Client: What surface of the target does the binder cover?

Consultant: A largely helical face of the 4Fe-4S Wbl-type domain-containing protein from Allocatelliglobosispora scoriae, where nonpolar side chains and glycines lie among charged residues. Every structure and binding outcome here comes from calculation, with no measurement behind it.

Client: The target sequence is: MTDLSHPTKPPFDLADPPEDPPEACVDPVMWATARELLAEHEPVDGVCESCETTYLPCAGRLLADGGLQTACGVTAPTEEFWTHLMRIKAKKKAG

The starting design, a 75-residue minibinder, is: QKKEKEKAIKILEEILKIIKAGGGELDPDVKKKVFKKVRENISDSEIRLSVFLALSGGNKERAIEFIQEFIEDIQ

Predicted starting complex, target first:
Amino acid sequence: MTDLSHPTKPPFDLADPPEDPPEACVDPVMWATARELLAEHEPVDGVCESCETTYLPCAGRLLADGGLQTACGVTAPTEEFWTHLMRIKAKKKAG
Amino acid sequence: QKKEKEKAIKILEEILKIIKAGGGELDPDVKKKVFKKVRENISDSEIRLSVFLALSGGNKERAIEFIQEFIEDIQ
Repeated sequence: MTDLSHPTKPPFDLADPPEDPPEACVDPVMWATARELLAEHEPVDGVCESCETTYLPCAGRLLADGGLQTACGVTAPTEEFWTHLMRIKAKKKAG
Repeated sequence: QKKEKEKAIKILEEILKIIKAGGGELDPDVKKKVFKKVRENISDSEIRLSVFLALSGGNKERAIEFIQEFIEDIQ
């Protein structure tokens, strides 16, 4: 876990991320944008109204999670992350 | 739906022009300009953050490639 110069775990709980950026945050603008998305996609009664889905975490939440982590330098966007995200966005496009 | 997608693609193409015009580096002024354009023209938070994530790596060419792939995916 501590073998890498890049931490692979976020400095916060992904299931319940803080509203304010943690001290590890290196990109506060990205953090704020991710928090906007998180709030817009917060489920109500098991539904993300923005995505119109009961599949949770929704696309918006997954993107927000990626943004929060990247804002803290935990993970740069990887090809796998982008591929997953684009598939989720295509799902919205189709529906 | 299709018109909103086409509008988003147009804005993303404009964003690519902004990034390319910024020289060989991805600096904070370019990011701020791009974010402002996104906020003014795109209400979809997923697209907004996707642009920011594309810019987050600090590599201009990688950011351009991600945004181009993004445009292709939403077409």

Each design is compared with the parent sequence, the best one so far. How does the starting binder sit?

Consultant: Its third helix lays Leu49, Phe52 and Leu53 against a target patch that includes Met30, Thr33, Leu63 and Gly67. From its fourth helix, Phe66 meets target Trp82 and Phe70 meets target Lys89.

Client: What happens with Arg39Glu/Ser56Gly in the binder?

Consultant: The prediction is about level, so the parent sequence stays. Arg39, in the second helix, has no lasting hold on the target, and Ser56, in the third, only grazes target Met30 and Thr70. The model cannot place the new design reliably, so its contacts are uncertain.

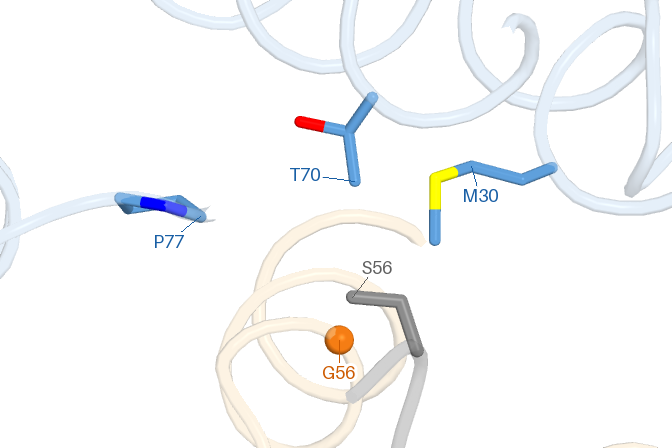
Ser56Gly near target Met30, Thr70 and Pro77, with the old side chain gray, the new one orange and target residues blue. The close-ups each come from a single predicted structure, whose polar contacts are dashed; the text follows the consensus of the predictions, so the two can differ.

Client: And Phe66Tyr?

Consultant: It is predicted to bind more tightly and becomes the parent sequence. Either ring rests on target Trp82. Elsewhere, binder Arg62 reaches target Glu79 and binder Asp73 forms a salt bridge with target Lys89, while Leu49 and Phe70 each give up a contact. The added hydroxyl has no evident partner, so any benefit may be indirect.

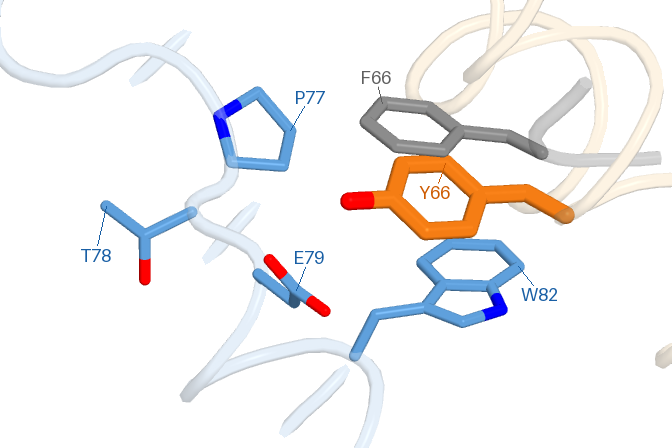
Phe66Tyr beside target Pro77, Glu79 and Trp82.

Client: How does Ser50Asn fare?

Consultant: The calculation has no real preference, and Ser50 remains. This third-helix serine just brushes target Leu63 and Trp82. Asparagine sits more fully against Leu63, but binder Asp73 loses its packing against target Lys89.

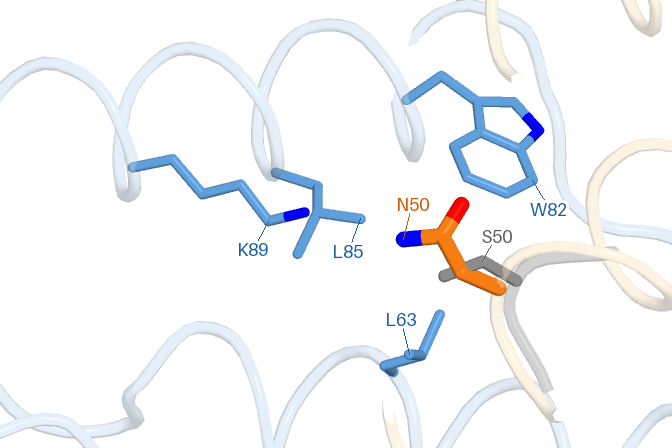
Ser50Asn among target Leu63, Trp82 and Lys89.

Client: What about Leu49Asp?

Consultant: That design is predicted to bind more weakly and is dropped. Leucine covers target Thr33, Ala34, Leu63 and Gly67. Aspartate keeps only Leu63 of these and hydrogen bonds to target His41, but lies near the like charge of target Glu40. The binder shifts, its second helix meeting target Asp27 and Val29, while binder Glu46 loses a salt bridge to target Lys89. A carboxylate is costly to strip of water and probably suits this nonpolar patch poorly.

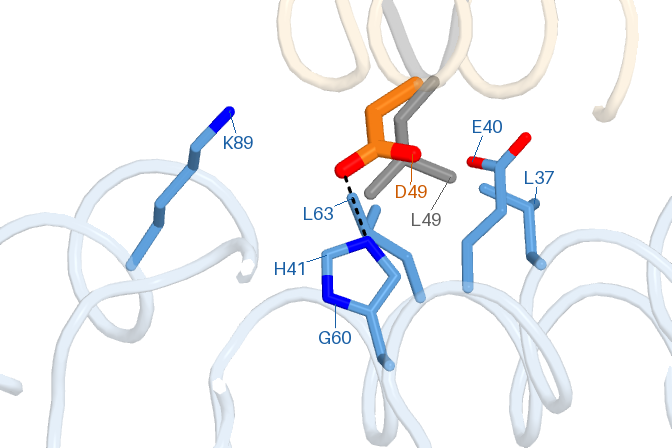
Leu49Asp near target Glu40, His41 and Leu63, with the old binder laid onto the new pose.

Client: Does Glu69Gly change anything?

Consultant: Predicted binding hardly moves, and the replacement is not kept. Glu69, in the fourth helix, only skims target Met86, so glycine has little to lose there. Neighboring Phe70 picks up target Trp82 without a net benefit.

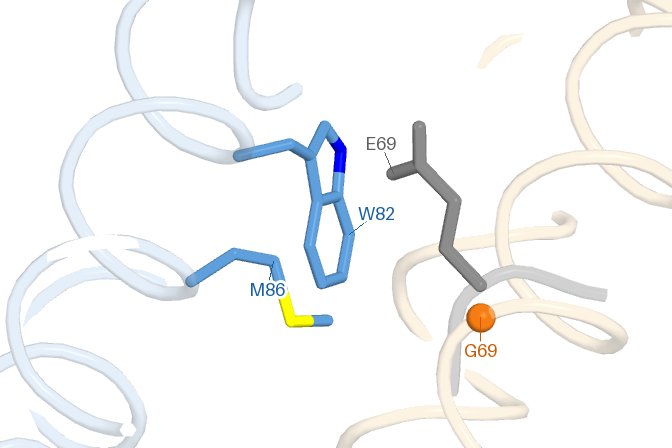
Glu69Gly near target Trp82 and Met86.

Client: What does Glu46Ala do?

Consultant: It makes the design less likely to bind, by the model, so Glu46 stays. This third-helix glutamate leans on target Leu63 and pairs with target Lys89. Alanine has neither the reach nor the charge, a plausible cause, though its design has no dependable placement to inspect.

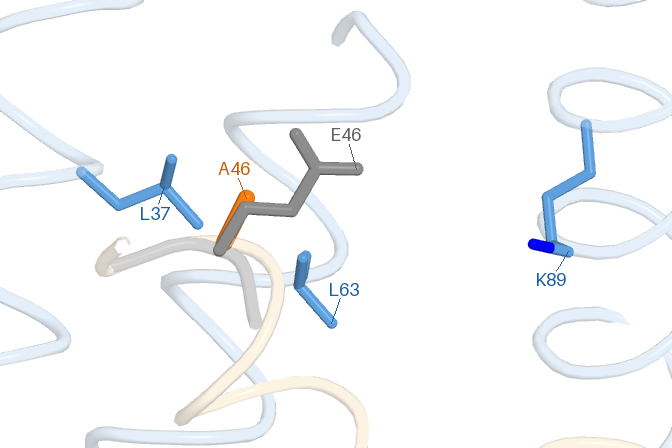
Glu46Ala with target Leu37, Leu63 and Lys89.

Client: And the charge reversal Arg62Glu?

Consultant: It comes out about even in the prediction, leaving the parent sequence in place. Arginine, on the fourth helix, forms a salt bridge with target Glu79, whereas glutamate finds no stable partner. Binder Ser45 also loses its hydrogen bond to target Glu36. Both interactions appear dispensable, perhaps because water competes for them.

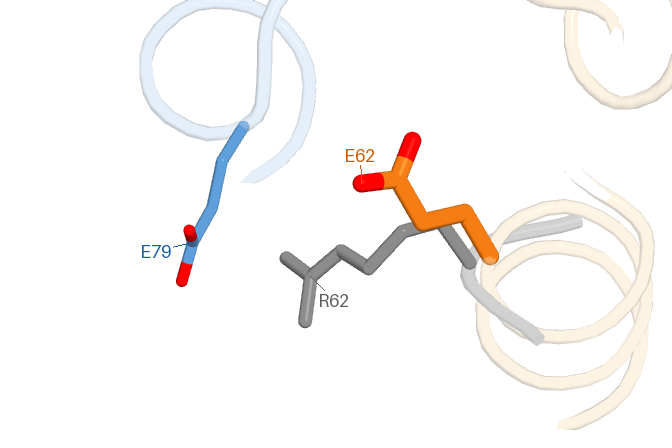
Arg62Glu opposite target Glu79.

Client: Where does Leu53Gln land?

Consultant: It is disfavored by the calculation and set aside. Leucine nestles among target Met30, Gly66, Gly67, Thr70, Pro77, Phe81 and Trp82. The glycines leave room for a side chain to approach the backbone, and a polar amide probably suits that hollow less well. The new binding arrangement is too uncertain to describe.

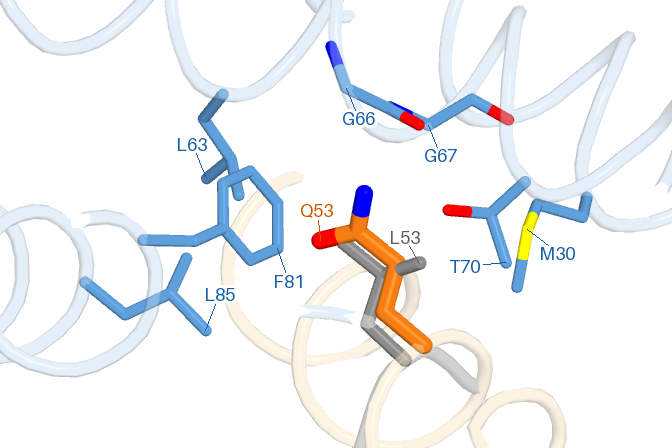
Leu53Gln among target Met30, Gly66, Gly67, Thr70 and Phe81.

Client: What comes of Glu65Lys/Tyr66His?

Consultant: A predicted gain, and both enter the parent sequence. Glu65 has no regular partner, but lysine forms a salt bridge with target Glu79. Histidine keeps tyrosine's contact with target Trp82 and adds a hydrogen bond to Glu79. Both seem to complement that acid, though this comparison cannot divide the credit.

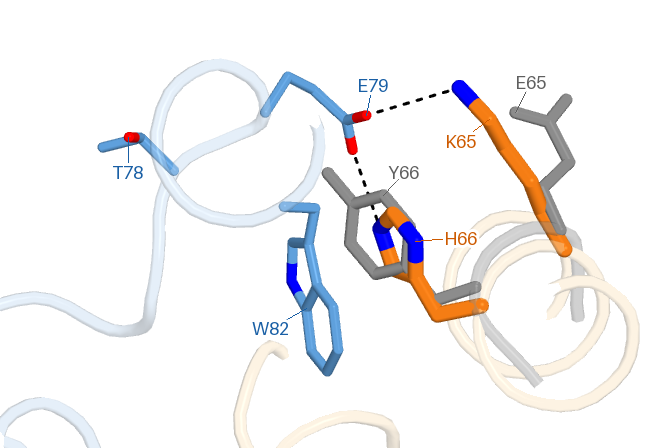
Glu65Lys/Tyr66His beside target Thr78, Glu79 and Trp82.

Client: How about Leu53Gln/Ala54His?

Consultant: The pair comes out far behind in the prediction, and neither is kept. Glutamine hydrogen bonds to the backbone of target Gly66 but lacks leucine's packing against target Met30, Leu63 and Thr70. Histidine presses on target Trp82, which alanine only grazes. Polar contacts rearrange too, and binder Lys65 parts from target Glu79. Poorer filling of the hollow probably contributes, but histidine's share is unclear.

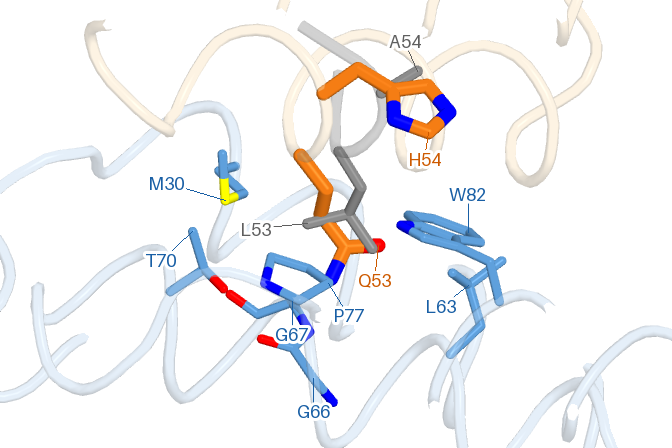
Leu53Gln/Ala54His among target Met30, Leu63, Gly66, Thr70 and Trp82.

Client: What is the effect of Ser45Ala?

Consultant: There is no clear predicted gain or loss, so serine stays. At the start of the third helix, it hydrogen bonds to target Glu36 and touches target Leu37. Alanine rests against both, while binder Glu46 loses contact with target Leu63. The hydroxyl seems to matter little.

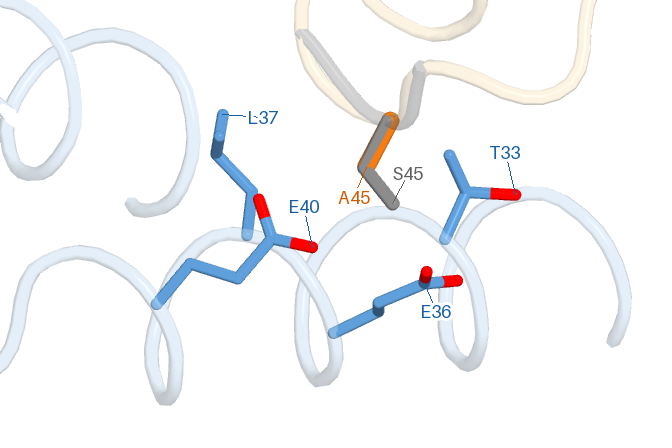
Ser45Ala beside target Glu36 and Leu37.

Client: And Ser45Ala/Phe52Arg?

Consultant: This design is favored by the calculation and takes over as the parent sequence. Phenylalanine lies on target Val29 and Thr33. Arginine lies along target Val29 and Met30 and forms a salt bridge with target Asp27. Ala45 touches target Leu37, and binder Arg48 now meets target Thr33 and pairs with target Glu36. Since Ser45Ala alone is neutral, Arg52 probably drives the gain, its hydrocarbon stem covering nonpolar surface while its tip reaches an acid.

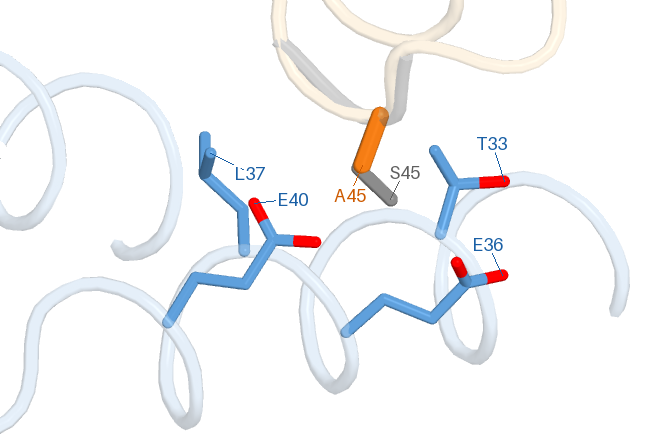
Ser45Ala near target Thr33, Glu36, Leu37 and Glu40.

Client: What does the model make of Ser50Met?

Consultant: It comes out ahead in the prediction and is carried forward. Methionine, like serine, makes only glancing contact with target Leu63 and Trp82, so its own contacts do not explain the result. Binder Glu46 gains packing against target Leu37, and binder Phe70 against target Lys89, which may reflect better seating of the two helices.

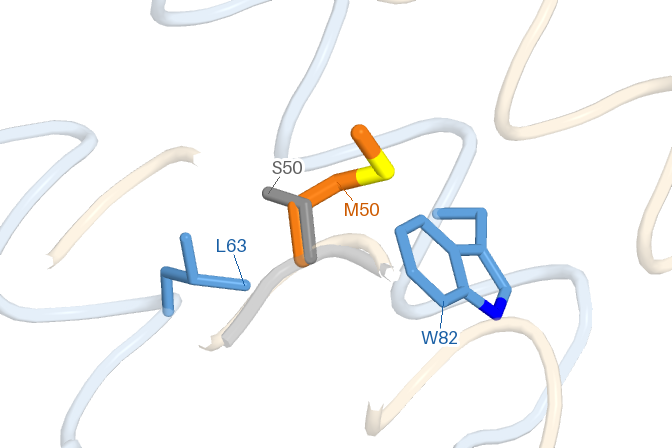
Ser50Met near target Leu63 and Trp82.

Client: What about His66Tyr?

Consultant: It is a predicted loss, so histidine remains. Tyrosine still lies against target Trp82 but lacks the hydrogen bond to target Glu79. With Lys65 unchanged, this shows histidine's own value in the model, probably as a ring that also places a hydrogen bond donor within reach of the acid.

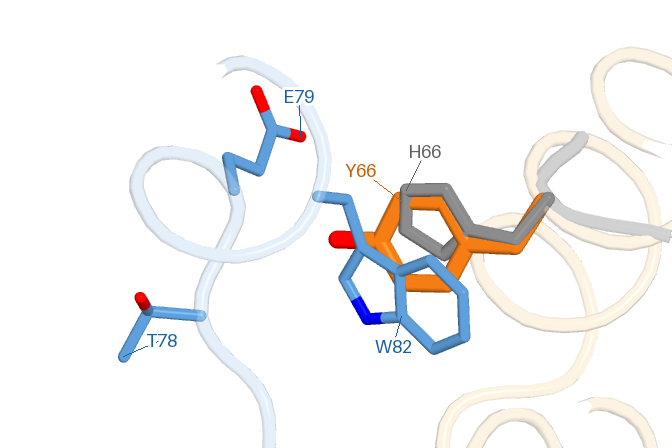
His66Tyr beside target Thr78, Glu79 and Trp82.

Client: Does Pro28Lys matter?

Consultant: The design is about as likely to bind, by the model, and is not adopted. Neither proline nor lysine at this second-helix position makes lasting contact with the target.

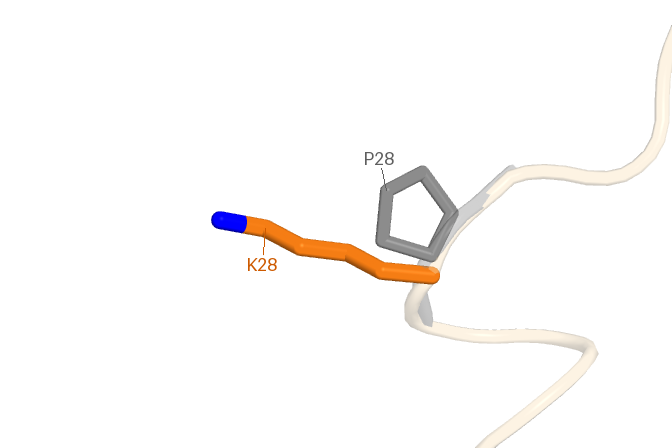
Pro28Lys, with no target residue close enough to be drawn.

Client: How does Phe70Ile compare?

Consultant: It is predicted to bind more weakly, so Phe70 is retained. The ring spans target Met86 and Lys89, whereas isoleucine only brushes target Trp82 and Met86. Binder Met50 gains contacts, but Ala45, Arg48 and Leu53 each lose one. The shorter, branched side chain probably cannot cover the same surface.

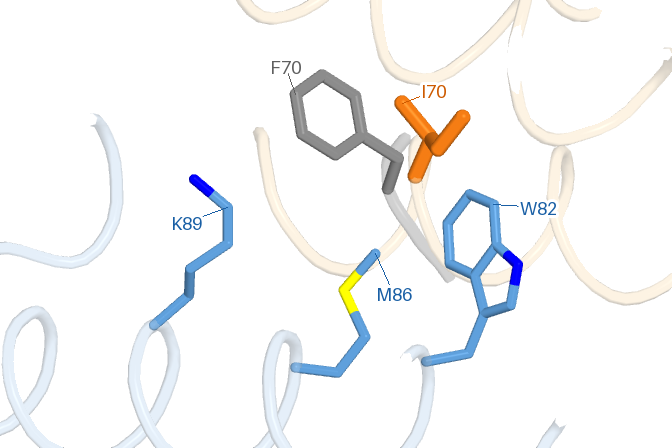
Phe70Ile near target Trp82, Met86 and Lys89.

Client: And Glu46Ser/Met50Val?

Consultant: That combination falls behind in the prediction and is discarded. Serine keeps contact with target Leu37 but forfeits the salt bridge to target Lys89. Valine sits closer against target Leu63 and Trp82, yet binder Leu53 loses target Leu63 and binder Phe70 loses target Lys89. The missing salt bridge fits the Glu46Ala result, though either replacement could contribute.

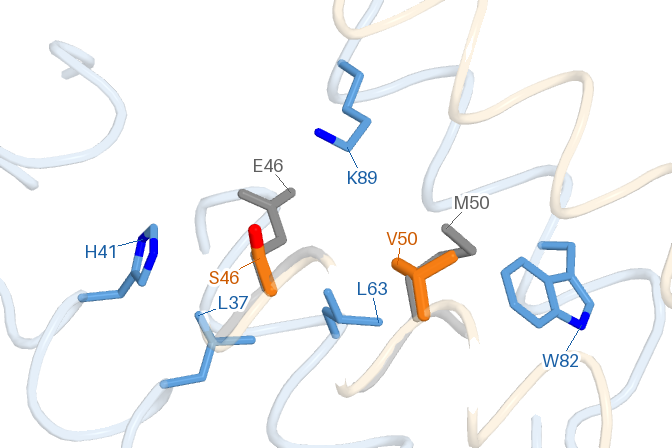
Glu46Ser/Met50Val among target Leu37, Leu63, Trp82 and Lys89.

Client: What does Leu53Gln do in the current parent sequence?

Consultant: It leaves the design less likely to bind, by the model, and leucine stays. Glutamine keeps target Met30, Gly67, Pro77 and Trp82 but loses Leu63, Gly66 and Thr70, while binder Leu49 picks up target Thr33. As in the other designs with Gln53, the hollow appears to prefer a nonpolar occupant.

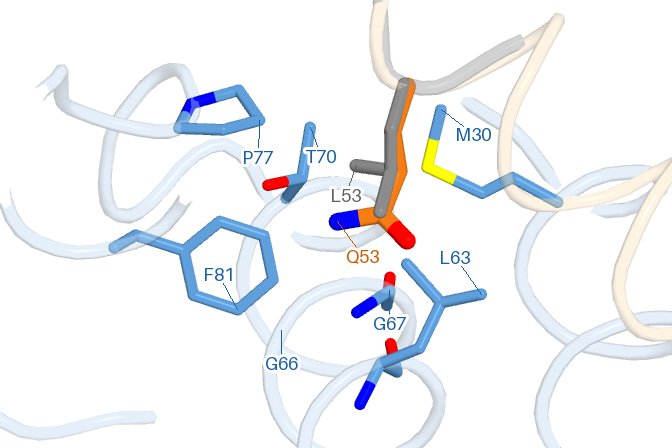
Leu53Gln among target Met30, Leu63, Gly66, Gly67 and Thr70.

Client: Which design is best overall?

Consultant: The one carrying Ser45Ala/Ser50Met/Phe52Arg/Glu65Lys/Phe66His. It is predicted to bind far more tightly than the starting design, and its interface is modelled with confidence.

Its sequence is: QKKEKEKAIKILEEILKIIKAGGGELDPDVKKKVFKKVRENISDAEIRLMVRLALSGGNKERAIKHIQEFIEDIQ

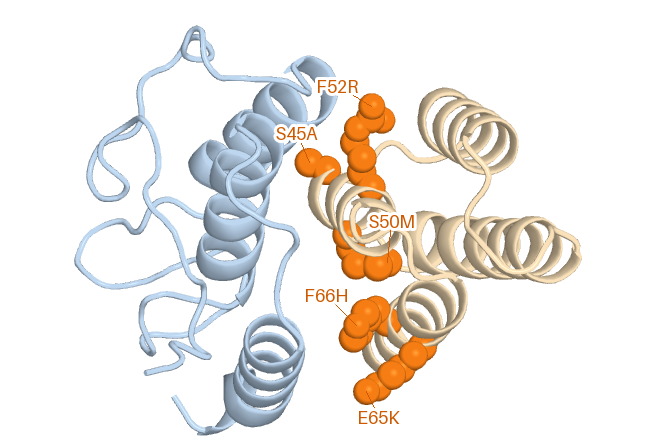
The whole final complex, with the target pale blue, the binder pale orange and side chains that differ from the start as orange spheres.

Client: So what does this target want from a binder?

Consultant: The predictions favor a nonpolar center, with binder Leu49 and Leu53 over target Leu63, Gly66 and Gly67, and a broad ring at binder position 70 against target Met86 and Lys89. Around it they favor matched polar groups: binder Glu46 toward target Lys89, binder Arg52 toward target Asp27, and binder His66 on target Trp82, hydrogen bonded to target Glu79. Methionine is preferred at binder position 50 for unclear reasons, and Lys65 fits beside target Glu79, though its separate value is unknown. Binder positions 28, 45, 62 and 69 tolerate the replacements tried. What the predictions advise against is putting charge or an amide in place of the central leucines, removing the acid at position 46, or trading the ring at position 70 for a shorter, branched side chain.